The starting design is a nanobody (VHH) modelled against the molybdopterin converting factor small subunit from Marinicella. It meets the target with its CDR loops and a face of its framework.

Target sequence: MKITIEFYGKLKAEFSEHPIEWQSDAVTVNDIYHQLCKQHQKQPNTQVIKPIINDSFCDWQQVVNDGDVIGFFPPASGG

Starting nanobody: QVQLQESGGGLVQAGGSLRLSCAASGSISGIDALGWYRQAPGKQRELVAVILGRRIDYADSVKGRFTISRDNAKNTVYLQMDSLRPEDTAVYYCNAQTLGPDGPDYWGQGTQVTVSS

The two are predicted to dock like this:
Amino acid sequence: MKITIEFYGKLKAEFSEHPIEWQSDAVTVNDIYHQLCKQHQKQPNTQVIKPIINDSFCDWQQVVNDGDVIGFFPPASGG
Amino acid sequence: QVQLQESGGGLVQAGGSLRLSCAASGSISGIDALGWYRQAPGKQRELVAVILGRRIDYADSVKGRFTISRDNAKNTVYLQMDSLRPEDTAVYYCNAQTLGPDGPDYWGQGTQVTVSS
Repeated sequence: MKITIEFYGKLKAEFSEHPIEWQSDAVTVNDIYHQLCKQHQKQPNTQVIKPIINDSFCDWQQVVNDGDVIGFFPPASGG
Repeated sequence: QVQLQESGGGLVQAGGSLRLSCAASGSISGIDALGWYRQAPGKQRELVAVILGRRIDYADSVKGRFTISRDNAKNTVYLQMDSLRPEDTAVYYCNAQTLGPDGPDYWGQGTQVTVSS
């Protein structure tokens, strides 16, 4: 399947400032995120980062379909 | 460029309600995410609720009890806090994020919420 990946805020500098076209047989948002972390040599941080599918925040177990837009939002931490 | 001012905190008995307000002043057209965070003594600041465009999310510990909303005409974001518990005692901070890679975060000075048993 083919999807679009968007990183928000500081994750843009860690991963990509622009949307990524991602091709994968992965089933869930969690699977996609782990693939991206492996490619970019980053440790996963599912306890802090909030995943997004299309127009909604979602659970990490959200099933992904062809054409979906997957986003990753890093809430602000400590001031 | 952006200033945030919280209000509505105070002392309330467990089971009670409070409504926090955060008024934004300055140039807010570039703000993509608005949220409420809290910090209890000896703990790190944690996300309570966030609005990103039309998307809303809550910390698990407050789901069903707290409601975030905003009034774009007044440049104000609210946190309605119902069924308060002593564990909700914290300084509550308003936050605004510009979601670029180097975009600044803006923080209010915080408002104390104390829930007595």

Numbering runs sequentially along each chain rather than by an antibody scheme. The binder's Ala33, Val50, Leu52 and Gln97 gather around the target's Phe73, and CDR2 covers the target loop from Asn54 to Phe57. CDR3 reaches toward the target's Tyr8, Gly9 and the helix that follows, while the framework lies along the tail from Pro75 to Gly78.

All structures here, and the effect of every mutation, are computed rather than measured. Each candidate is made from the best design so far, the template, and compared with it. Mutations always refer to the binder.

What happens when D57W in CDR2 is paired with L99P in CDR3?

Prediction: The candidate ranks far higher and becomes the template, carrying both mutations forward. Asp57 forms a salt bridge with the target's Lys50 and touches Phe57, whereas Trp57 lies against both, plausibly because a broad ring suits a lysine's hydrocarbon stem and an aromatic neighbor. Pro99 gives up leucine's contact with the target's Tyr8 and its backbone hydrogen bond to Gly9. Neither mutation can be credited alone.

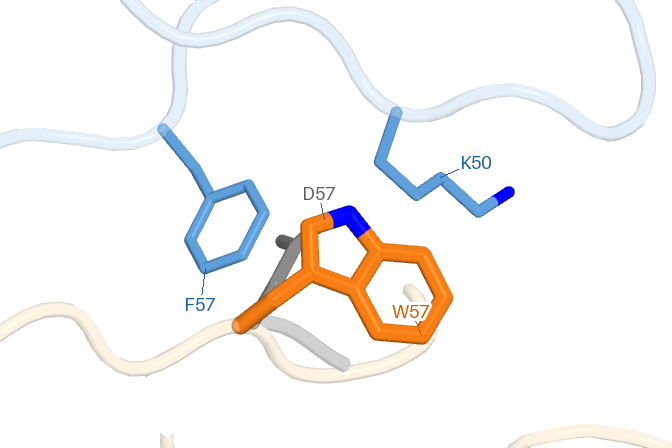
D57W beside the target's Lys50 and Phe57, with the old side chain gray, the new one orange and target residues blue. In every panel, a dashed line is a polar contact in that particular model; only those that persist from model to model count as bonds in the text.

How do R55F in CDR2 and P101L in CDR3 fare together?

Prediction: They are strongly disfavored by the calculation. Phe55 keeps arginine's contacts with the target's Ile52, Asp55, Ser56 and Phe57, but its ring cannot supply the hydrogen bonds to Tyr8 and the Asn54 backbone. Leu101 loses proline's contact with the target's Lys12. Either loss could contribute.

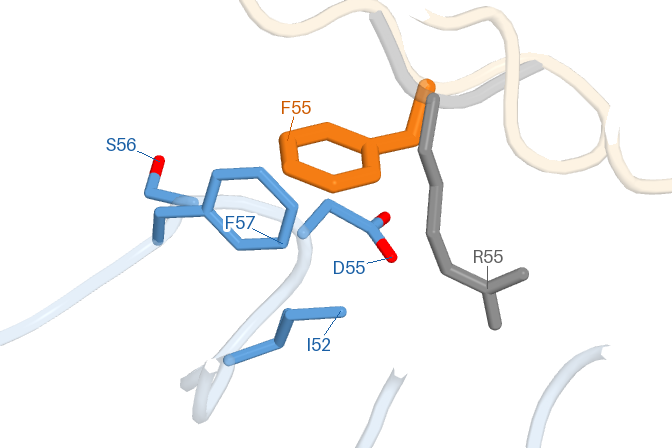
R55F with the target's Ile52, Asp55, Ser56 and Phe57, the old binder laid onto the new pose.

What does G100T do in CDR3?

Prediction: The ranking is essentially unchanged, and the template stays. Gly100 only grazes the target's Gly9, and threonine makes no consistent contact, so the added side chain seems to find no partner.

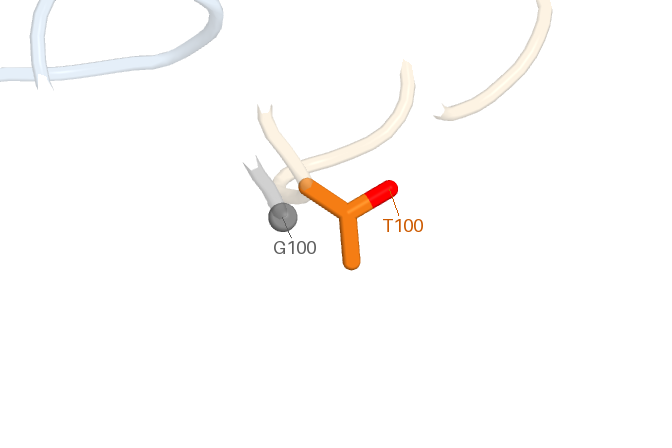
G100T, with no target residue close enough to be drawn.

What is the effect of L52F in CDR2?

Prediction: The candidate is about as likely to bind, by the model, and is not kept. Phenylalanine retains leucine's contacts with the target's Tyr8, Phe57 and Phe73 and adds Ile52. Binder Arg55 gains a salt bridge to the target's Asp55 but loses its Asn54 hydrogen bond, while binder Val50 and Gln97 each slip from an aromatic partner. Gains and losses may cancel.

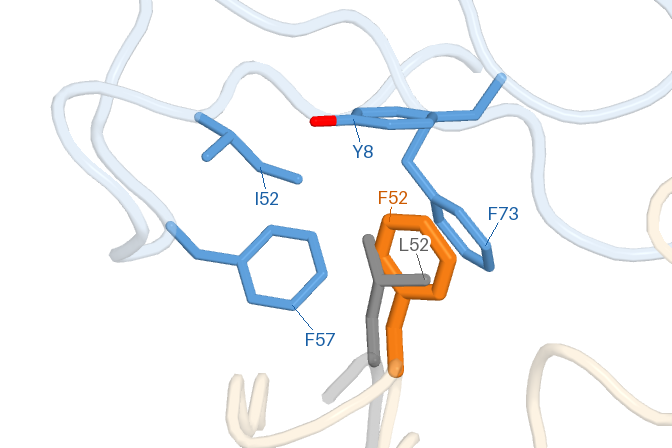
L52F among the target's Tyr8, Ile52, Phe57 and Phe73.

How does L52Q compare at the same position?

Prediction: It is expected to reduce affinity greatly. Glutamine still reaches the target's Phe57 and Phe73 but loses Tyr8. Since leucine and phenylalanine both serve here, the likely problem is a polar amide in a hydrophobic patch.

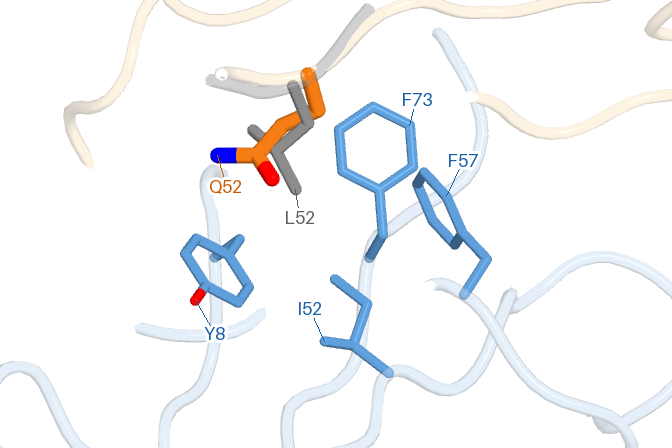
L52Q with the target's Tyr8, Ile52, Phe57 and Phe73.

What follows from combining L52F and R54Y in CDR2 with Q97N in CDR3?

Prediction: The candidate ranks far lower. The pose shifts, with Phe52 touching the target's Asp55 and no longer Phe57. Tyr54 forfeits arginine's salt bridge to that Asp55. The shorter Asn97 leaves the target's Phe73 and Ala76 and trades a hydrogen bond to the Pro74 backbone for one to the Lys10 backbone. Because L52F alone is neutral, suspicion falls on the other mutations or the combination.

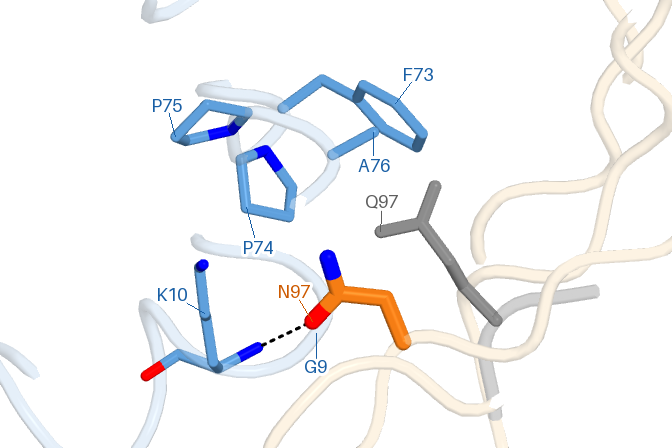
Q97N with the target's Gly9, Lys10, Phe73, Pro74, Pro75 and Ala76.

What does the model make of V50G in CDR2?

Prediction: Binding becomes far less likely, by the model, and the nanobody cannot be placed reliably. Val50 rests against the target's Phe57 and Phe73. Glycine removes that hydrophobic support and may also loosen the binder's own strand.

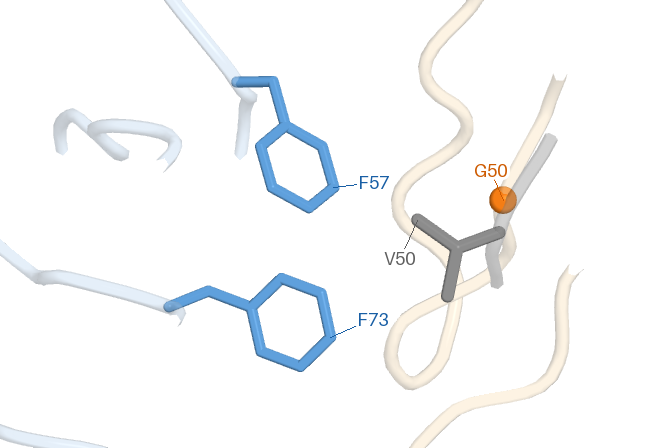
V50G next to the target's Phe57 and Phe73.

How do the CDR3 mutations T98I and D105A perform?

Prediction: The calculation disfavors the pair. Neither Thr98 nor Ile98 holds a lasting target contact, and position 105 merely brushes the target's Ala76 before and after. The contacts do not explain the decline.

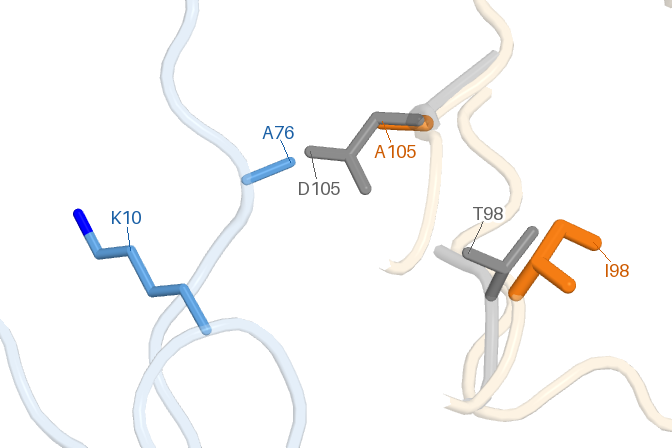
D105A and T98I with the target's Lys10 and Ala76.

What about tyrosines in both CDR2 and CDR3, through R55Y and P101Y?

Prediction: This candidate ranks much lower, with no dependable binding geometry. It removes Arg55, with its hydrogen bonds to the target's Tyr8 and Asn54, and Pro101, which sits against the target's Lys12, Ala13 and Glu17. Bulky rings may fit these sites poorly, but the effects cannot be separated.

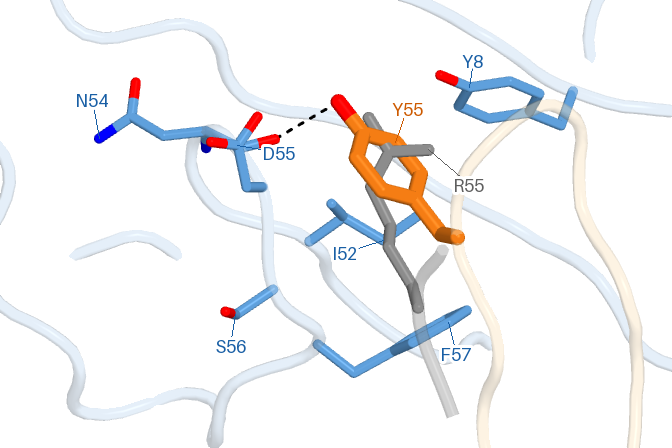
R55Y with the target's Tyr8, Ile52 and Asn54 through Phe57.

Where does L52Y in CDR2, together with D105G in CDR3, leave the design?

Prediction: A large drop in affinity is expected, and the pose becomes uncertain. Tyrosine would bring a hydroxyl into the patch that Leu52 occupies among the target's Tyr8, Phe57 and Phe73. Asp105 hardly meets the target, but glycine there could make CDR3 more flexible, so the hydroxyl is only one possible cause.

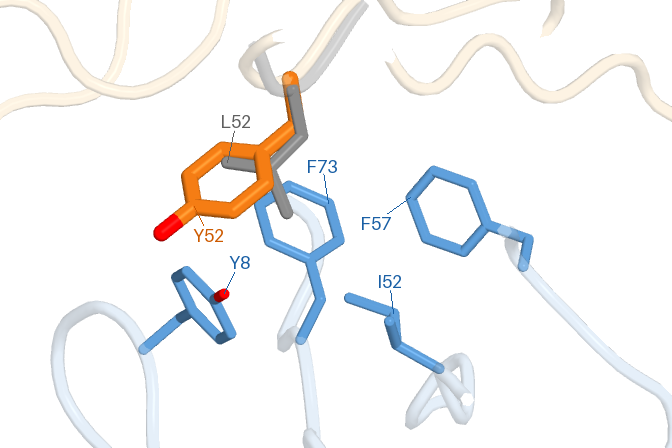
L52Y with the target's Tyr8, Ile52, Phe57 and Phe73, the variant laid onto the earlier design's pose.

How does CDR2 respond to L52M with R55H?

Prediction: The calculation strongly disfavors the candidate. Met52 preserves leucine's contacts and adds the target's Ile52. His55 hydrogen-bonds to the target's Asp55 backbone but loses arginine's links to Tyr8, Ile52 and Asn54. That makes the shorter, mostly neutral histidine the likelier cause, though it is not tested alone.

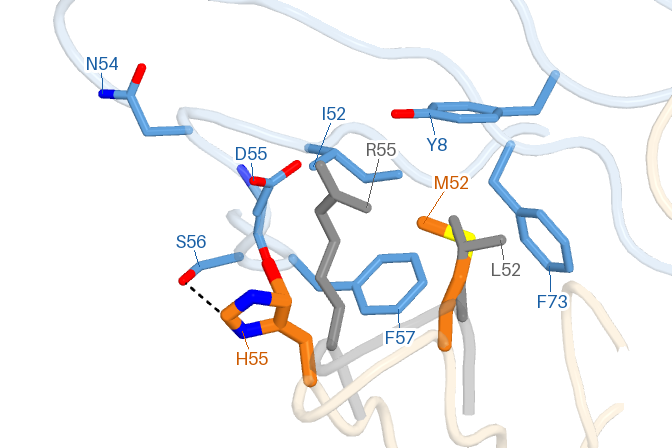
R55H and L52M with the target's Tyr8, Ile52, Asn54 through Phe57, and Phe73.

What is the effect of Q97W in CDR3?

Prediction: It is expected to enhance affinity, and Trp97 enters the template. Like glutamine, tryptophan touches the target's Phe73 and Ala76 and hydrogen-bonds to the Pro74 backbone, so it probably adds hydrophobic surface while keeping a donor. Binder Leu47 loses the target's Pro75, but new hydrogen bonds join binder Arg45 to the target's Gly78 and binder Asp105 to Ser77.

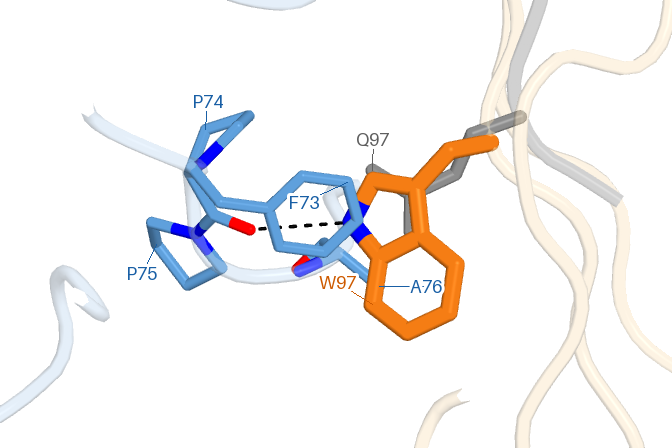
Q97W beside the target's Phe73, Pro74, Pro75 and Ala76.

What happens with L52F and R55K in CDR2 plus P99L in CDR3?

Prediction: The candidate ranks higher, and all three mutations pass into the template. Phe52 adds the target's Ile52 to leucine's contacts. Lys55 loses the target's Ser56 and the Asn54 hydrogen bond but stays positive beside Asp55. The restored Leu99 exchanges proline's backbone hydrogen bond to the target's Lys12 for one to Gly9, and nestles against Tyr8, Phe73 and Pro74. That fuller packing may help, although the gain belongs to the set.

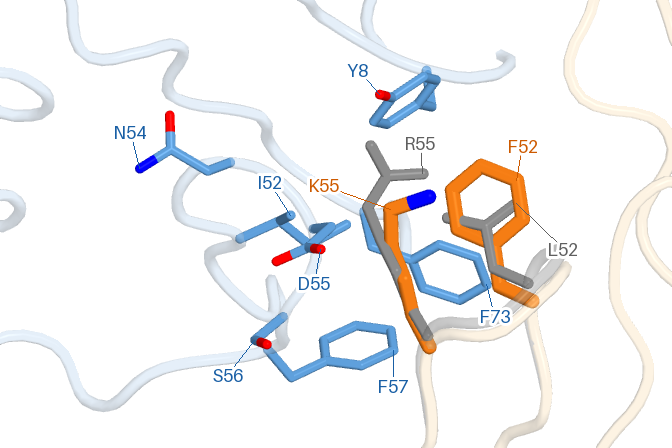
R55K and L52F with the target's Tyr8, Ile52, Asn54 through Phe57, and Phe73.

How do K55M and W57I in CDR2 fare alongside G100L in CDR3?

Prediction: The candidate is much less likely to bind, by the model, and finds no reliable placement. Methionine removes the positive charge near the target's Asp55, isoleucine removes the ring against Lys50 and Phe57, and leucine adds bulk where glycine skims Gly9, Lys10 and Lys12. Any of these could matter.

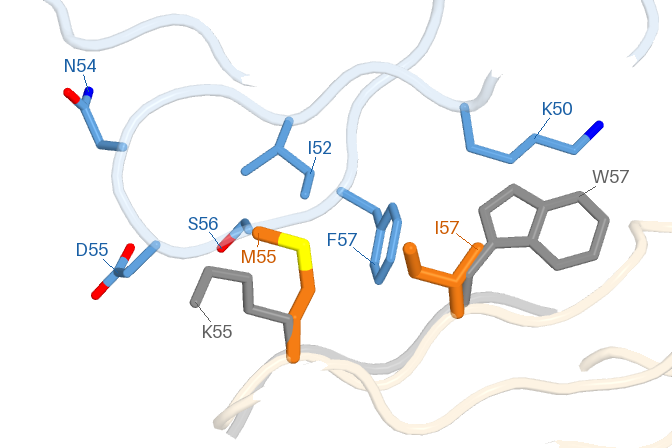
K55M and W57I with the target's Lys50, Ile52 and Asn54 through Phe57, the variant laid onto the earlier design's pose.

What does I56V do in CDR2?

Prediction: It ranks lower. Both isoleucine and valine make only glancing contact with the target's Phe57, so the interface offers no clear explanation. The lost carbon may help support the binder's own structure.

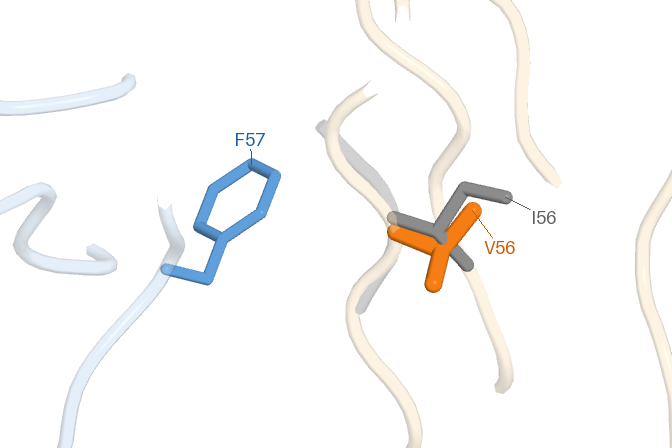
I56V near the target's Phe57.

What comes of A33S in CDR1 with L99F and P101D in CDR3?

Prediction: Affinity is expected to fall sharply. Ser33 still touches the target's Phe73, but Phe99 loses leucine's packing and its Gly9 hydrogen bond, and Asp101 leaves the target's Lys12 and Glu17. The hydrogen bonds from binder Trp97 to the target's Pro74 and from binder Tyr37 to Ala76 also disappear, suggesting a disturbance beyond the mutated sites.

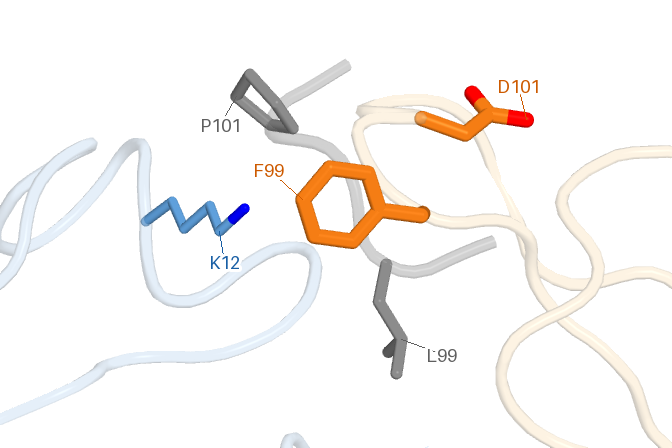
P101D and L99F with the target's Lys12, the old binder laid onto the new pose.

How does F52E in CDR2 perform with L99V and G100A in CDR3?

Prediction: The set is heavily disfavored by the calculation, which settles on no trustworthy pose. Glutamate would put a charge where Phe52 meets the target's Tyr8, Ile52, Phe57 and Phe73, a plausible problem given the glutamine result. Valine shortens Leu99's reach toward the target's Tyr8 and Pro74, and alanine replaces a glycine with little contact. Their separate effects are unknown.

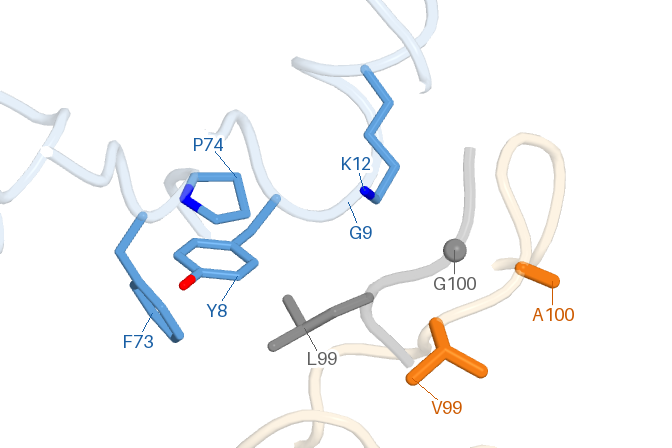
L99V and G100A with the target's Tyr8, Gly9, Lys12, Phe73 and Pro74, the variant laid onto the earlier design's pose.

What is the result of V50A in CDR2 with T98Q in CDR3?

Prediction: The candidate ranks far lower, and its position on the target is unresolved. Alanine trims the valine that touches the target's Phe73, while Thr98 only skirts Gly9. This echoes V50G and suggests that position 50 needs hydrophobic bulk, though T98Q may contribute.

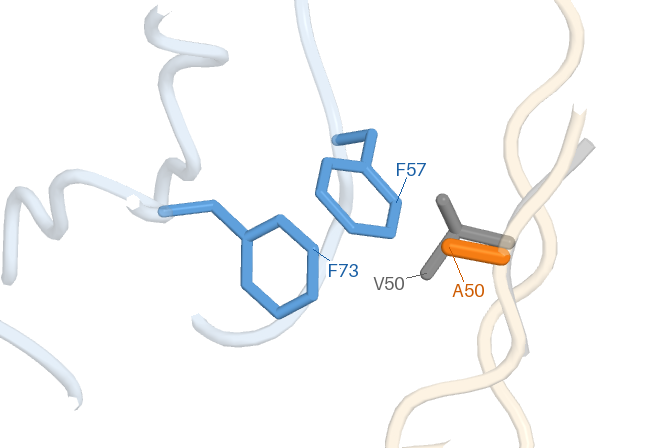
V50A beside the target's Phe57 and Phe73.

The best design overall carries L52F, R55K, D57W and Q97W, with position 99 back to leucine. It ranks far above the start, and its predicted interface is confident.

Final nanobody: QVQLQESGGGLVQAGGSLRLSCAASGSISGIDALGWYRQAPGKQRELVAVIFGRKIWYADSVKGRFTISRDNAKNTVYLQMDSLRPEDTAVYYCNAWTLGPDGPDYWGQGTQVTVSS

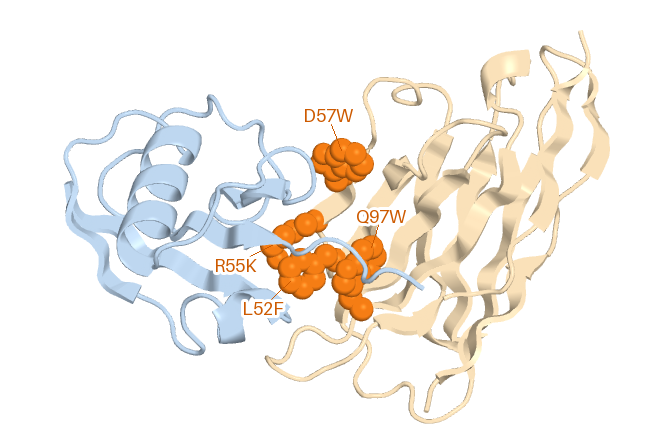
The whole final complex, with the target pale blue, the binder pale orange and side chains that differ from the start as orange spheres.

The predictions favor a binder that covers the target's Tyr8, Ile52, Phe57 and Phe73 with hydrophobic side chains: valine at binder position 50, leucine or phenylalanine at 52, and tryptophan at 97, which also hydrogen-bonds to the target's Pro74 backbone. With less certainty, since these come from combined mutations, they favor tryptophan at 57 against the target's Lys50, a long positive side chain at 55 near the target's Asp55, leucine at 99 beside Gly9, and proline at 101 against Lys12. Binder Tyr37, Asp105 and Trp107 complete the modelled interface with hydrogen bonds to the target's Ala76 and Ser77.

The clearest things to avoid are glycine at binder position 50, a polar side chain such as glutamine at 52, and shortening Ile56 to valine. Every candidate that loses the positive charge at 55 or the proline at 101 is also disfavored, although always in company with other mutations.